The target is a STAS/SEC14 domain-containing protein from Sphingomonas chungangi, and the binder is a 63-residue minibinder.

Target sequence: MIERVWDEETGIIYVSGLGEWTQADVDDHYSALRRMIGDLRREGKPIRVLSDISQATRQGYAREEHILTQMRRTFRAGDRVAMVTAGASDKAYVRSIVTGLDIAVFASKLPAEMWLLLDEVGAPPPSP

Starting binder sequence: RRRRRRRRFYRRIMGLMEAILRRAEENGNYWDAIDAMDALSDDANTEEEQREAEEALREYLEA

Folding the sequences together gives this model.
Amino acid sequence: MIERVWDEETGIIYVSGLGEWTQADVDDHYSALRRMIGDLRREGKPIRVLSDISQATRQGYAREEHILTQMRRTFRAGDRVAMVTAGASDKAYVRSIVTGLDIAVFASKLPAEMWLLLDEVGAPPPSP
Amino acid sequence: RRRRRRRRFYRRIMGLMEAILRRAEENGNYWDAIDAMDALSDDANTEEEQREAEEALREYLEA
Repeated sequence: MIERVWDEETGIIYVSGLGEWTQADVDDHYSALRRMIGDLRREGKPIRVLSDISQATRQGYAREEHILTQMRRTFRAGDRVAMVTAGASDKAYVRSIVTGLDIAVFASKLPAEMWLLLDEVGAPPPSP
Repeated sequence: RRRRRRRRFYRRIMGLMEAILRRAEENGNYWDAIDAMDALSDDANTEEEQREAEEALREYLEA
């Protein structure tokens, strides 16, 4: 199951991914997420996403490649995306998958939220 | 009360994180700083854990 909710107070789109996902789950999620992001961009608002996957299973190669394709189609330079994993082992795994994208991977939700809320200095440098 | 105390905590932590990242940008170790802040702020749910996280981040910044 993948859910998403816009929090107007923080300006963060909170995504929660639980368990194992079908391709339809992924497609439906990214279709809805792109609509949310499109609305926010039209309003001149920055895009800040916290994706909590700490309760998700590892999805397997084919699904992960599909998710990466969806991420590339969805996020642009200047967007801030933080992924939150269950712990250090999953953090390293997820980081290896999203290498080359401007996505920060955390093992804890608090620093991820705070990083997303930083305005000027917190933006990641461009990928090499 | 919980929200107000939480906002004050968030403001303090964000100030420390901003300073740490400014230094990291200058030093070319931005991603190492992100990882350090992740480890130092882990599971700060109680007031005591929050004070410990704040102190650890301050020590990291001042090192």

Everything said here about structure and binding was computed, not measured at the bench.

The first mutant carried a substitution in the binder's first helix, methionine 14 to alanine. It was predicted to bind far worse than the starting design, which therefore stayed the running best. Met14 had packed against the target's Met114, Leu117 and Leu118. The mutant's pose was too uncertain to read new contacts from, but alanine has much less nonpolar surface to offer those three residues, which probably accounts for the loss.

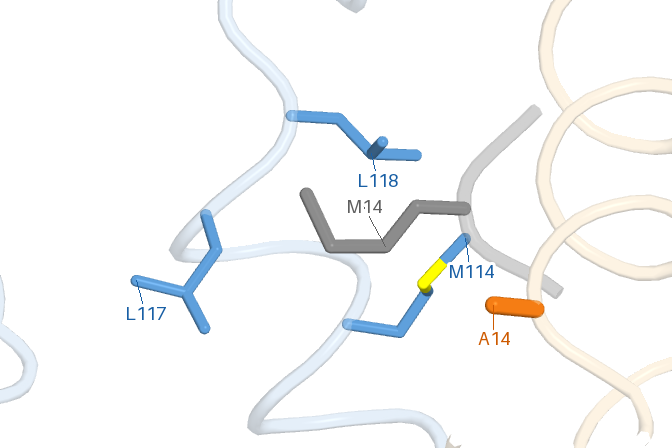
Methionine 14 to alanine, with the old side chain in gray, the new one in orange and the target's Met114, Leu117 and Leu118 in blue. These views use one predicted model apiece and draw its polar contacts as dashes; the text counts only contacts that most of the models share.

The next mutant took aspartate 38, in the second helix, to asparagine. The predicted effect was negative, and the running best was unchanged. Asp38 had formed a salt bridge with the target's Lys91, its side chain had hydrogen-bonded to the backbone of Ala107 and Ser108, and it had packed on Phe106, Ala107 and Pro111. No dependable pose came out for the mutant. Asparagine is close to aspartate in size but has no charge, so the lost attraction to Lys91 is the likeliest reason.

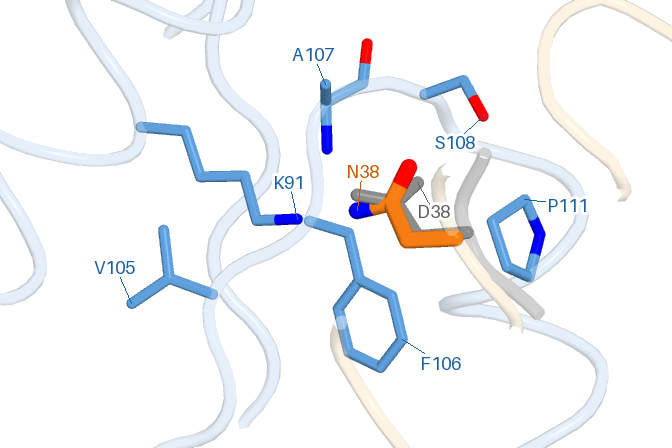
Aspartate 38 to asparagine, shown with the target's Lys91, Val105, Phe106, Ala107, Ser108 and Pro111.

Two substitutions came together in the following mutant: methionine 17 to tryptophan in the first helix, and aspartate 35 to glutamine in the second. The pair was expected to hurt badly, and the running best was kept. Met17 had packed on the target's Pro111 and Met114, while Asp35 had formed salt bridges with Lys91 and Arg95. Neutral glutamine cannot make those salt bridges, and tryptophan is much bulkier than methionine. Either change could have done the damage; the pair does not say which, and the mutant's own interface was not resolved.

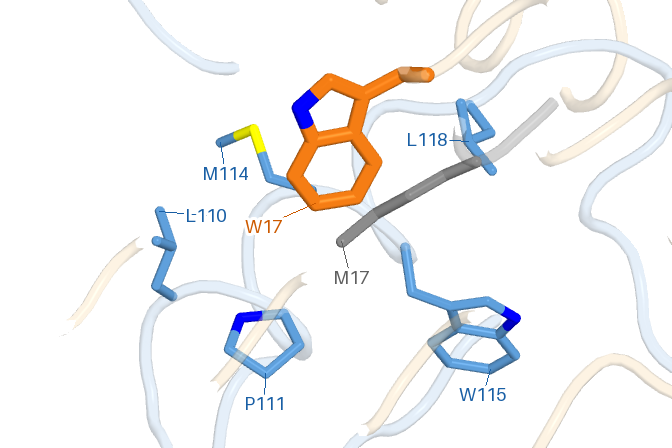
Methionine 17 to tryptophan, laid onto the earlier design's pose, near the target's Leu110, Pro111, Met114, Trp115 and Leu118.

Glutamate 18, in the first helix, was then changed to aspartate. This mutant was predicted to bind far worse, so it was set aside. Glu18 had packed on the target's Val121. The substitution keeps the negative charge and shortens the side chain, so reach is a more likely explanation than charge. That remains tentative, because the mutant's contacts could not be modelled with confidence.

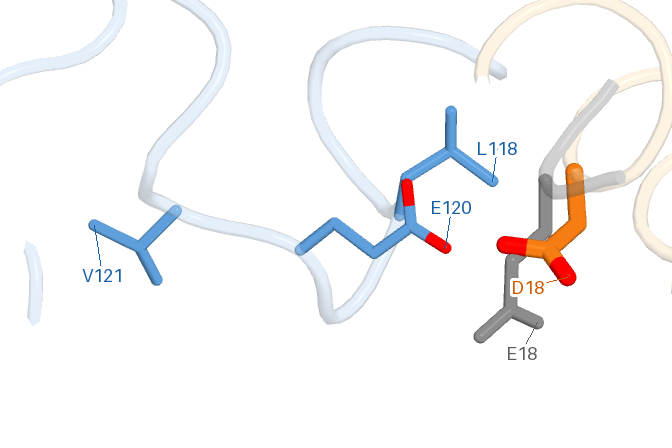
Glutamate 18 to aspartate, with the target's Leu118, Glu120 and Val121.

Next came serine 41 to leucine, near the end of the second helix. The predicted effect was positive, and this mutant became the running best. Position 41 packed on the target's Pro111 both before and after, although Met17 gave up its own contact with that proline. Leucine offers more nonpolar surface than serine, which probably suits a proline neighbor better.

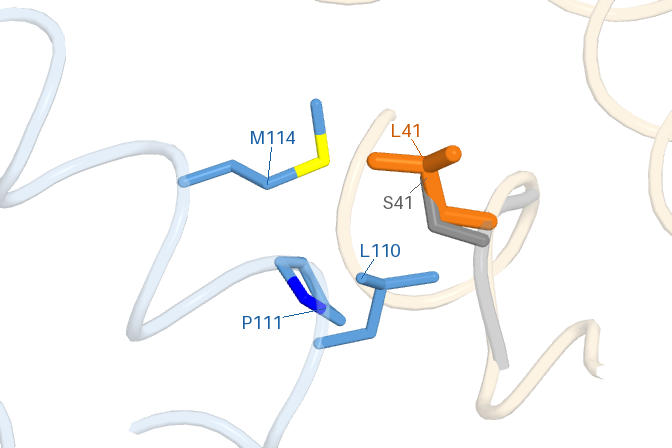
Serine 41 to leucine, beside the target's Leu110, Pro111 and Met114.

On that new background, tyrosine 30 in the second helix was changed to arginine. The mutant was predicted to bind about as well as the running best, which was not replaced. Tyr30 had hydrogen-bonded to the target's Trp115 and packed on Pro124 and Pro125. Arg30 lost that hydrogen bond and the Pro125 contact, kept Pro124, and gained a salt bridge with the target's Asp102. The new charge pairing may have roughly paid for what was lost.

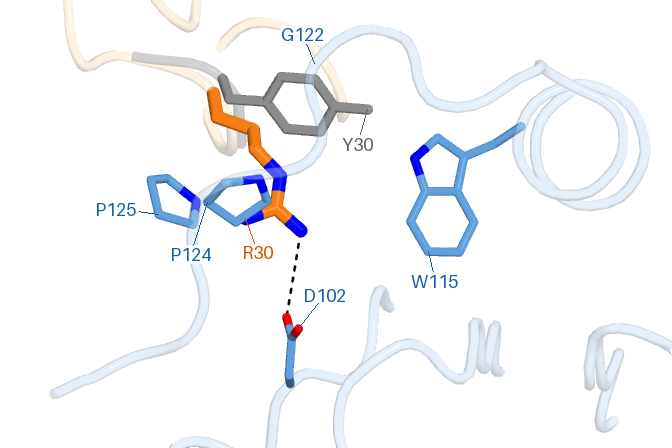
Tyrosine 30 to arginine, with the target's Asp102, Trp115, Gly122, Pro124 and Pro125.

Alanine 44, in the loop after the second helix, was changed to valine. No real difference was predicted, and the running best carried on. Both the old and the new side chain sat at the edge of the interface, with only a marginal contact to the target's Leu110. Nearby, Asp43 lost its packing on Ser108 and its side chain's hydrogen bond to the backbone of Lys109, apparently at little cost. A residue this peripheral probably has little influence.

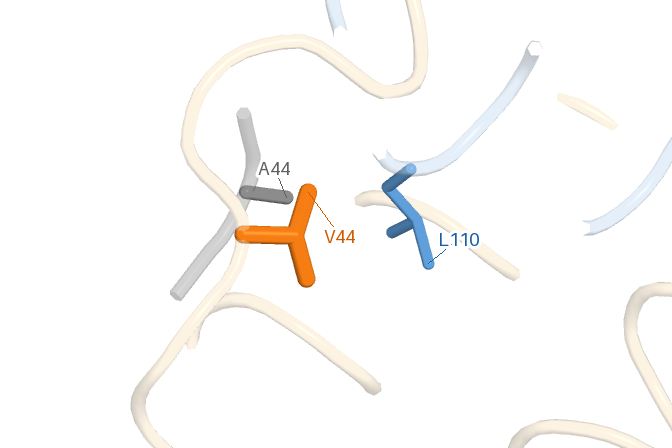
Alanine 44 to valine, near the target's Leu110.

The mutant after that paired methionine 17 to asparagine, in the first helix, with methionine 37 to threonine, in the second. Together they were expected to hurt binding severely, and neither was carried forward. Met17 had packed on the target's Met114 and Leu118, whereas Met37 had made no more than a glancing contact with Pro111. Putting polar asparagine among nonpolar neighbors is the more plausible cause, but the two substitutions were never separated and the mutant's pose was unreliable.

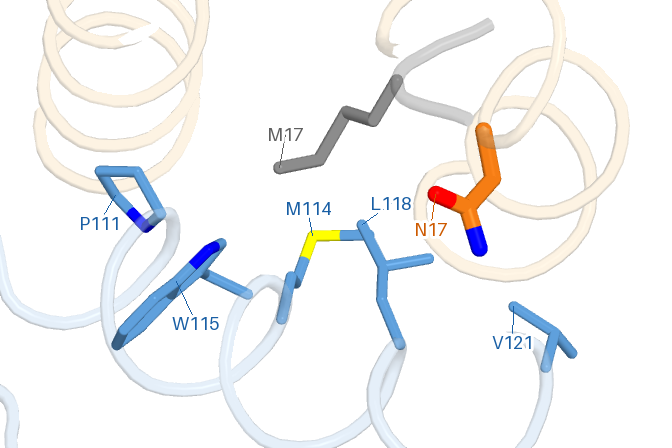
Methionine 17 to asparagine, laid onto the earlier design's pose, near the target's Pro111, Met114, Trp115, Leu118 and Val121.

Another double mutant combined tyrosine 30 to leucine with aspartate 42 to methionine, the latter in the loop after the second helix. It was predicted to bind about as well as the running best, which stayed in place. Leu30 lost the hydrogen bond to the target's Trp115 but packed on Ala123 and Pro124. Met42 gave up a hydrogen bond to Ser108 and packed on Ala88 and Ala107 instead. In the first helix, Met14 lost Leu117 and Leu118 while Met17 gained Leu110 and Pro111. Nonpolar packing seems to have made up for the lost hydrogen bonds, at least for the pair as a whole.

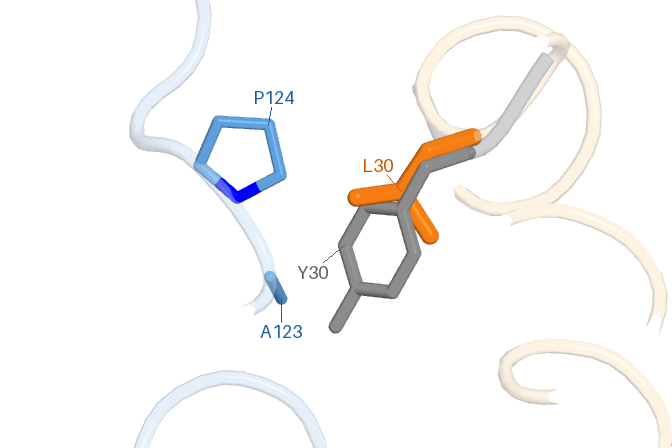
Tyrosine 30 to leucine, with the old binder laid onto the new pose, beside the target's Ala123 and Pro124.

Isoleucine 34, in the second helix, was next changed to valine. This mutant was predicted to bind better and became the running best. Ile34 had packed on the target's Phe106 and Trp115; Val34 kept Phe106 and lost Trp115. The contact list alone would not have suggested a gain. Perhaps the slightly smaller side chain fits more comfortably here, but the contacts do not show that.

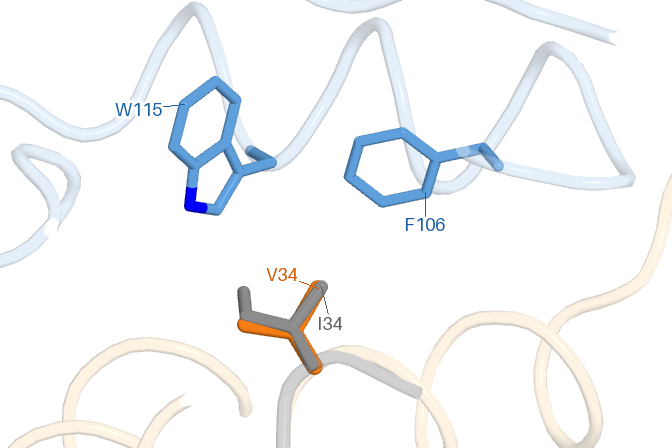
Isoleucine 34 to valine, with the target's Phe106 and Trp115.

The mutant that followed changed glutamate 18 to glycine and the newly placed valine 34 to alanine. Its predicted effect was strongly negative, and the running best kept both of its residues. Glu18 had packed on the target's Val121, despite lying close to the like-charged Glu120, and Val34 had packed on Phe106. Both substitutions strip away side-chain bulk, which may be the common fault. Their shares cannot be divided, and no trustworthy pose was available.

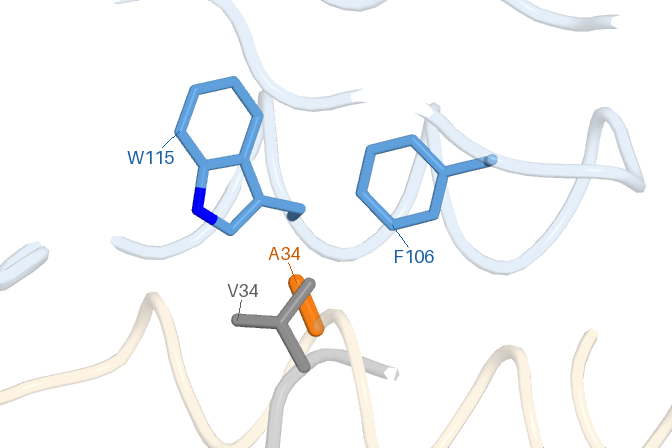
Valine 34 to alanine, with the target's Phe106 and Trp115.

Tyrosine 30 to serine was then tried together with alanine 44 to valine. This pair was predicted to bind far worse, and the running best stood. Ser30 still packed on the target's Pro124 and Pro125, but the hydrogen bonds that Tyr30 had made to Trp115 and to the backbone of Gly122 were gone. Elsewhere, Trp31 left Pro124 for Arg95, and its side chain hydrogen-bonded to the backbone of Ser127. Since alanine 44 to valine had made little difference by itself on an earlier background, the small serine is the likelier culprit.

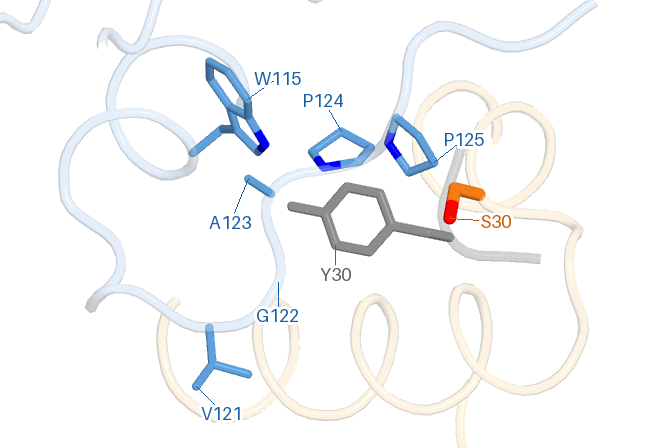
Tyrosine 30 to serine, with the target's Trp115, Val121, Gly122, Ala123, Pro124 and Pro125.

The next pair was tyrosine 10 to phenylalanine, in the first helix, and tyrosine 30 to alanine, in the second. It was expected to hurt binding greatly, so neither substitution was kept. Phe10 packed on the target's Leu110 and Met114 just as Tyr10 had. Ala30, by contrast, retained only Pro125, losing Pro124 and the hydrogen bonds to Trp115 and the Gly122 backbone. The contacts point to position 30, though they do not prove it.

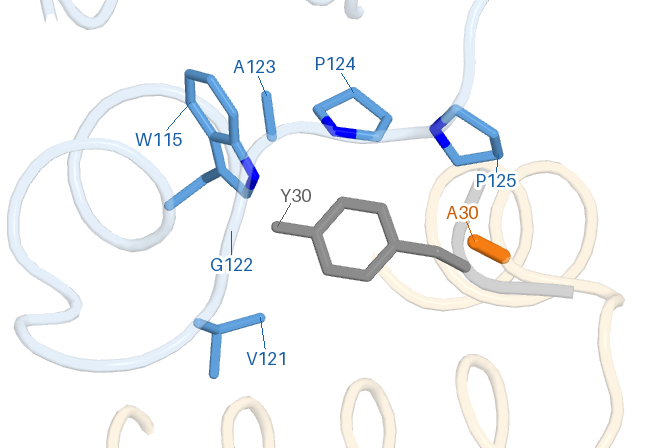
Tyrosine 30 to alanine, with the target's Trp115, Val121, Gly122, Ala123, Pro124 and Pro125.

Position 38 came up again, this time as aspartate 38 to tryptophan. The mutant was predicted to bind far worse and was not adopted. Tryptophan is large and uncharged, so it could neither form the salt bridge with the target's Lys91 nor easily occupy the space of a small aspartate. That is inferred from the old contacts, since the new ones could not be placed reliably.

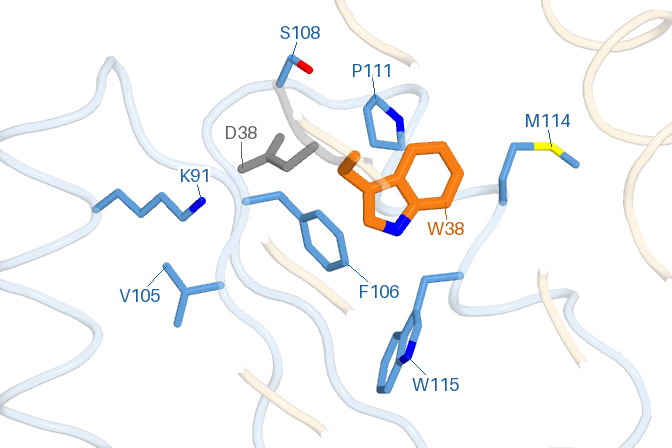
Aspartate 38 to tryptophan, with the target's Lys91, Val105, Phe106, Ser108, Pro111, Met114 and Trp115.

Two neighbors in the second helix were changed in the following mutant: tyrosine 30 to phenylalanine and tryptophan 31 to histidine. The predicted effect was strongly negative, and the running best was retained. The binder shifted on the target. Phe30 packed on Ala104, Phe106 and Trp115 without Tyr30's hydrogen bonds, and His31 packed on Arg95 instead of Ala104 and Pro124. Phenylalanine lacks tyrosine's hydroxyl, and histidine is smaller and more polar than tryptophan; either could have contributed.

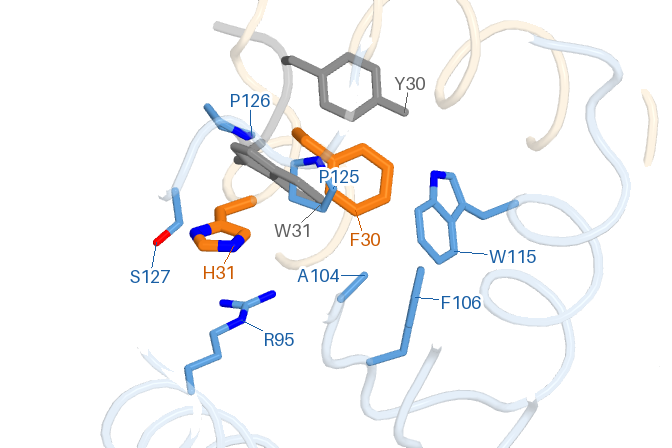
Tyrosine 30 to phenylalanine and tryptophan 31 to histidine, with the target's Arg95, Ala104, Phe106, Trp115, Pro125, Pro126 and Ser127.

Isoleucine 13 to valine, in the first helix, was joined by glutamine 50 to methionine, in the third. The pair was predicted to bind better and became the running best. Val13 packed on the target's Met114 as Ile13 had, and position 50 made no lasting contact with the target before or after. Leu41 gained Leu110, while Tyr30 lost Pro124 and its hydrogen bond to the Gly122 backbone. These contacts do not explain the improvement, nor which substitution produced it.

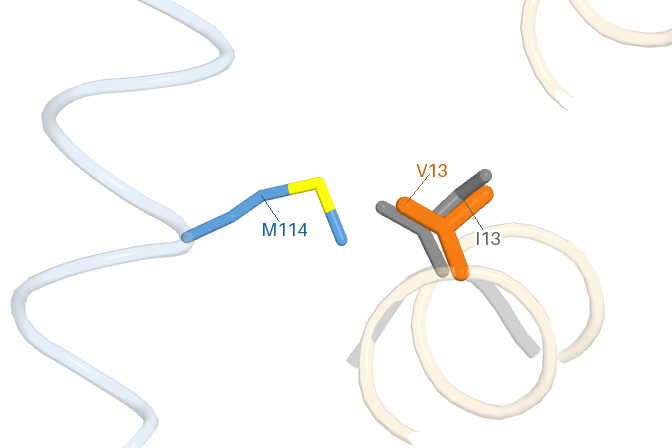
Isoleucine 13 to valine, beside the target's Met114.

The last mutant combined tyrosine 10 to lysine with methionine 14 to leucine, both in the first helix. It was expected to help, and it replaced the running best. Tyr10 had hydrogen-bonded to the target's Glu113 and packed on Leu110, Met114 and Leu117; Lys10 formed a salt bridge with Glu113 and kept Met114. Leu14 held Leu117 and Leu118 and added Met114. Opposite charges at position 10 and sustained nonpolar packing at 14 are both plausible contributors, but they were not tested apart.

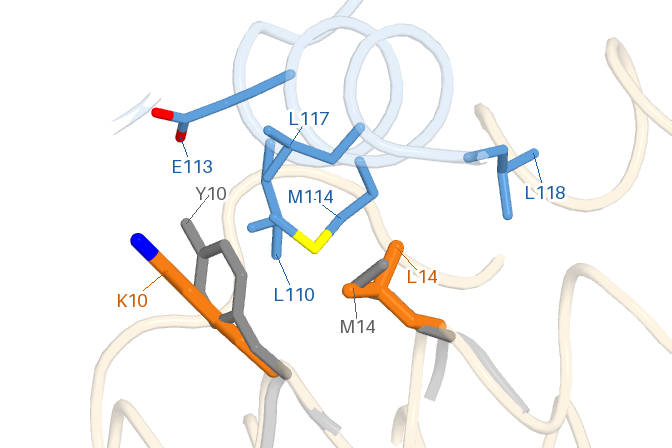
Tyrosine 10 to lysine and methionine 14 to leucine, with the target's Leu110, Glu113, Met114, Leu117 and Leu118.

That mutant was the overall best, predicted to bind far better than the starting design.

Final binder sequence: RRRRRRRRFKRRVLGLMEAILRRAEENGNYWDAVDAMDALLDDANTEEEMREAEEALREYLEA

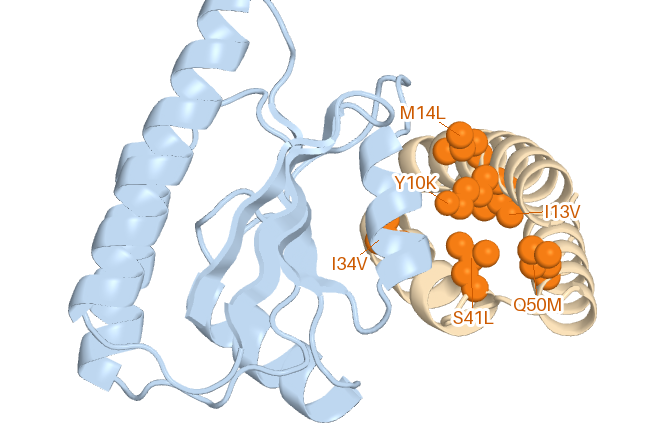
The whole final complex, with the target in pale blue, the binder in pale orange and the side chains that differ from the start as orange spheres.

Taken together, the predictions favor a binder that lays a nonpolar first helix over the target's Leu110, Met114, Leu117 and Leu118, and sets a second helix carrying well-placed negative charges against Lys91 and Arg95. In the first helix, position 14 wants a sizeable nonpolar side chain: alanine was costly, while leucine belonged to a successful pair. Valine at 13 also came through in a successful pair. Methionine 17 is best left alone, though both of its replacements were tested alongside other changes. Glutamate 18 looks sensitive to length, since even aspartate was predicted to be much worse. Lysine at 10 can pair with the target's Glu113.

In the second helix, aspartate 38 is the clearest requirement, as both asparagine and tryptophan failed there on their own. Aspartate 35 makes salt bridges with Lys91 and Arg95 and probably deserves the same care, although it was changed only as part of a pair. Valine suits position 34, and leucine suits 41 beside Pro111. Position 30 is more forgiving: arginine alone, and leucine in a pair, held their ground, but the mutants with serine, alanine or phenylalanine there all fared far worse, each with a second substitution. Tyrosine remains the safe choice, next to a tryptophan at 31 that packs on Ala104 and the prolines near the target's end. Position 44 appears to matter little.

What the predictions warn against is trimming nonpolar side chains at the center of the interface, neutralizing the aspartate that faces Lys91, or forcing a bulky ring into its place.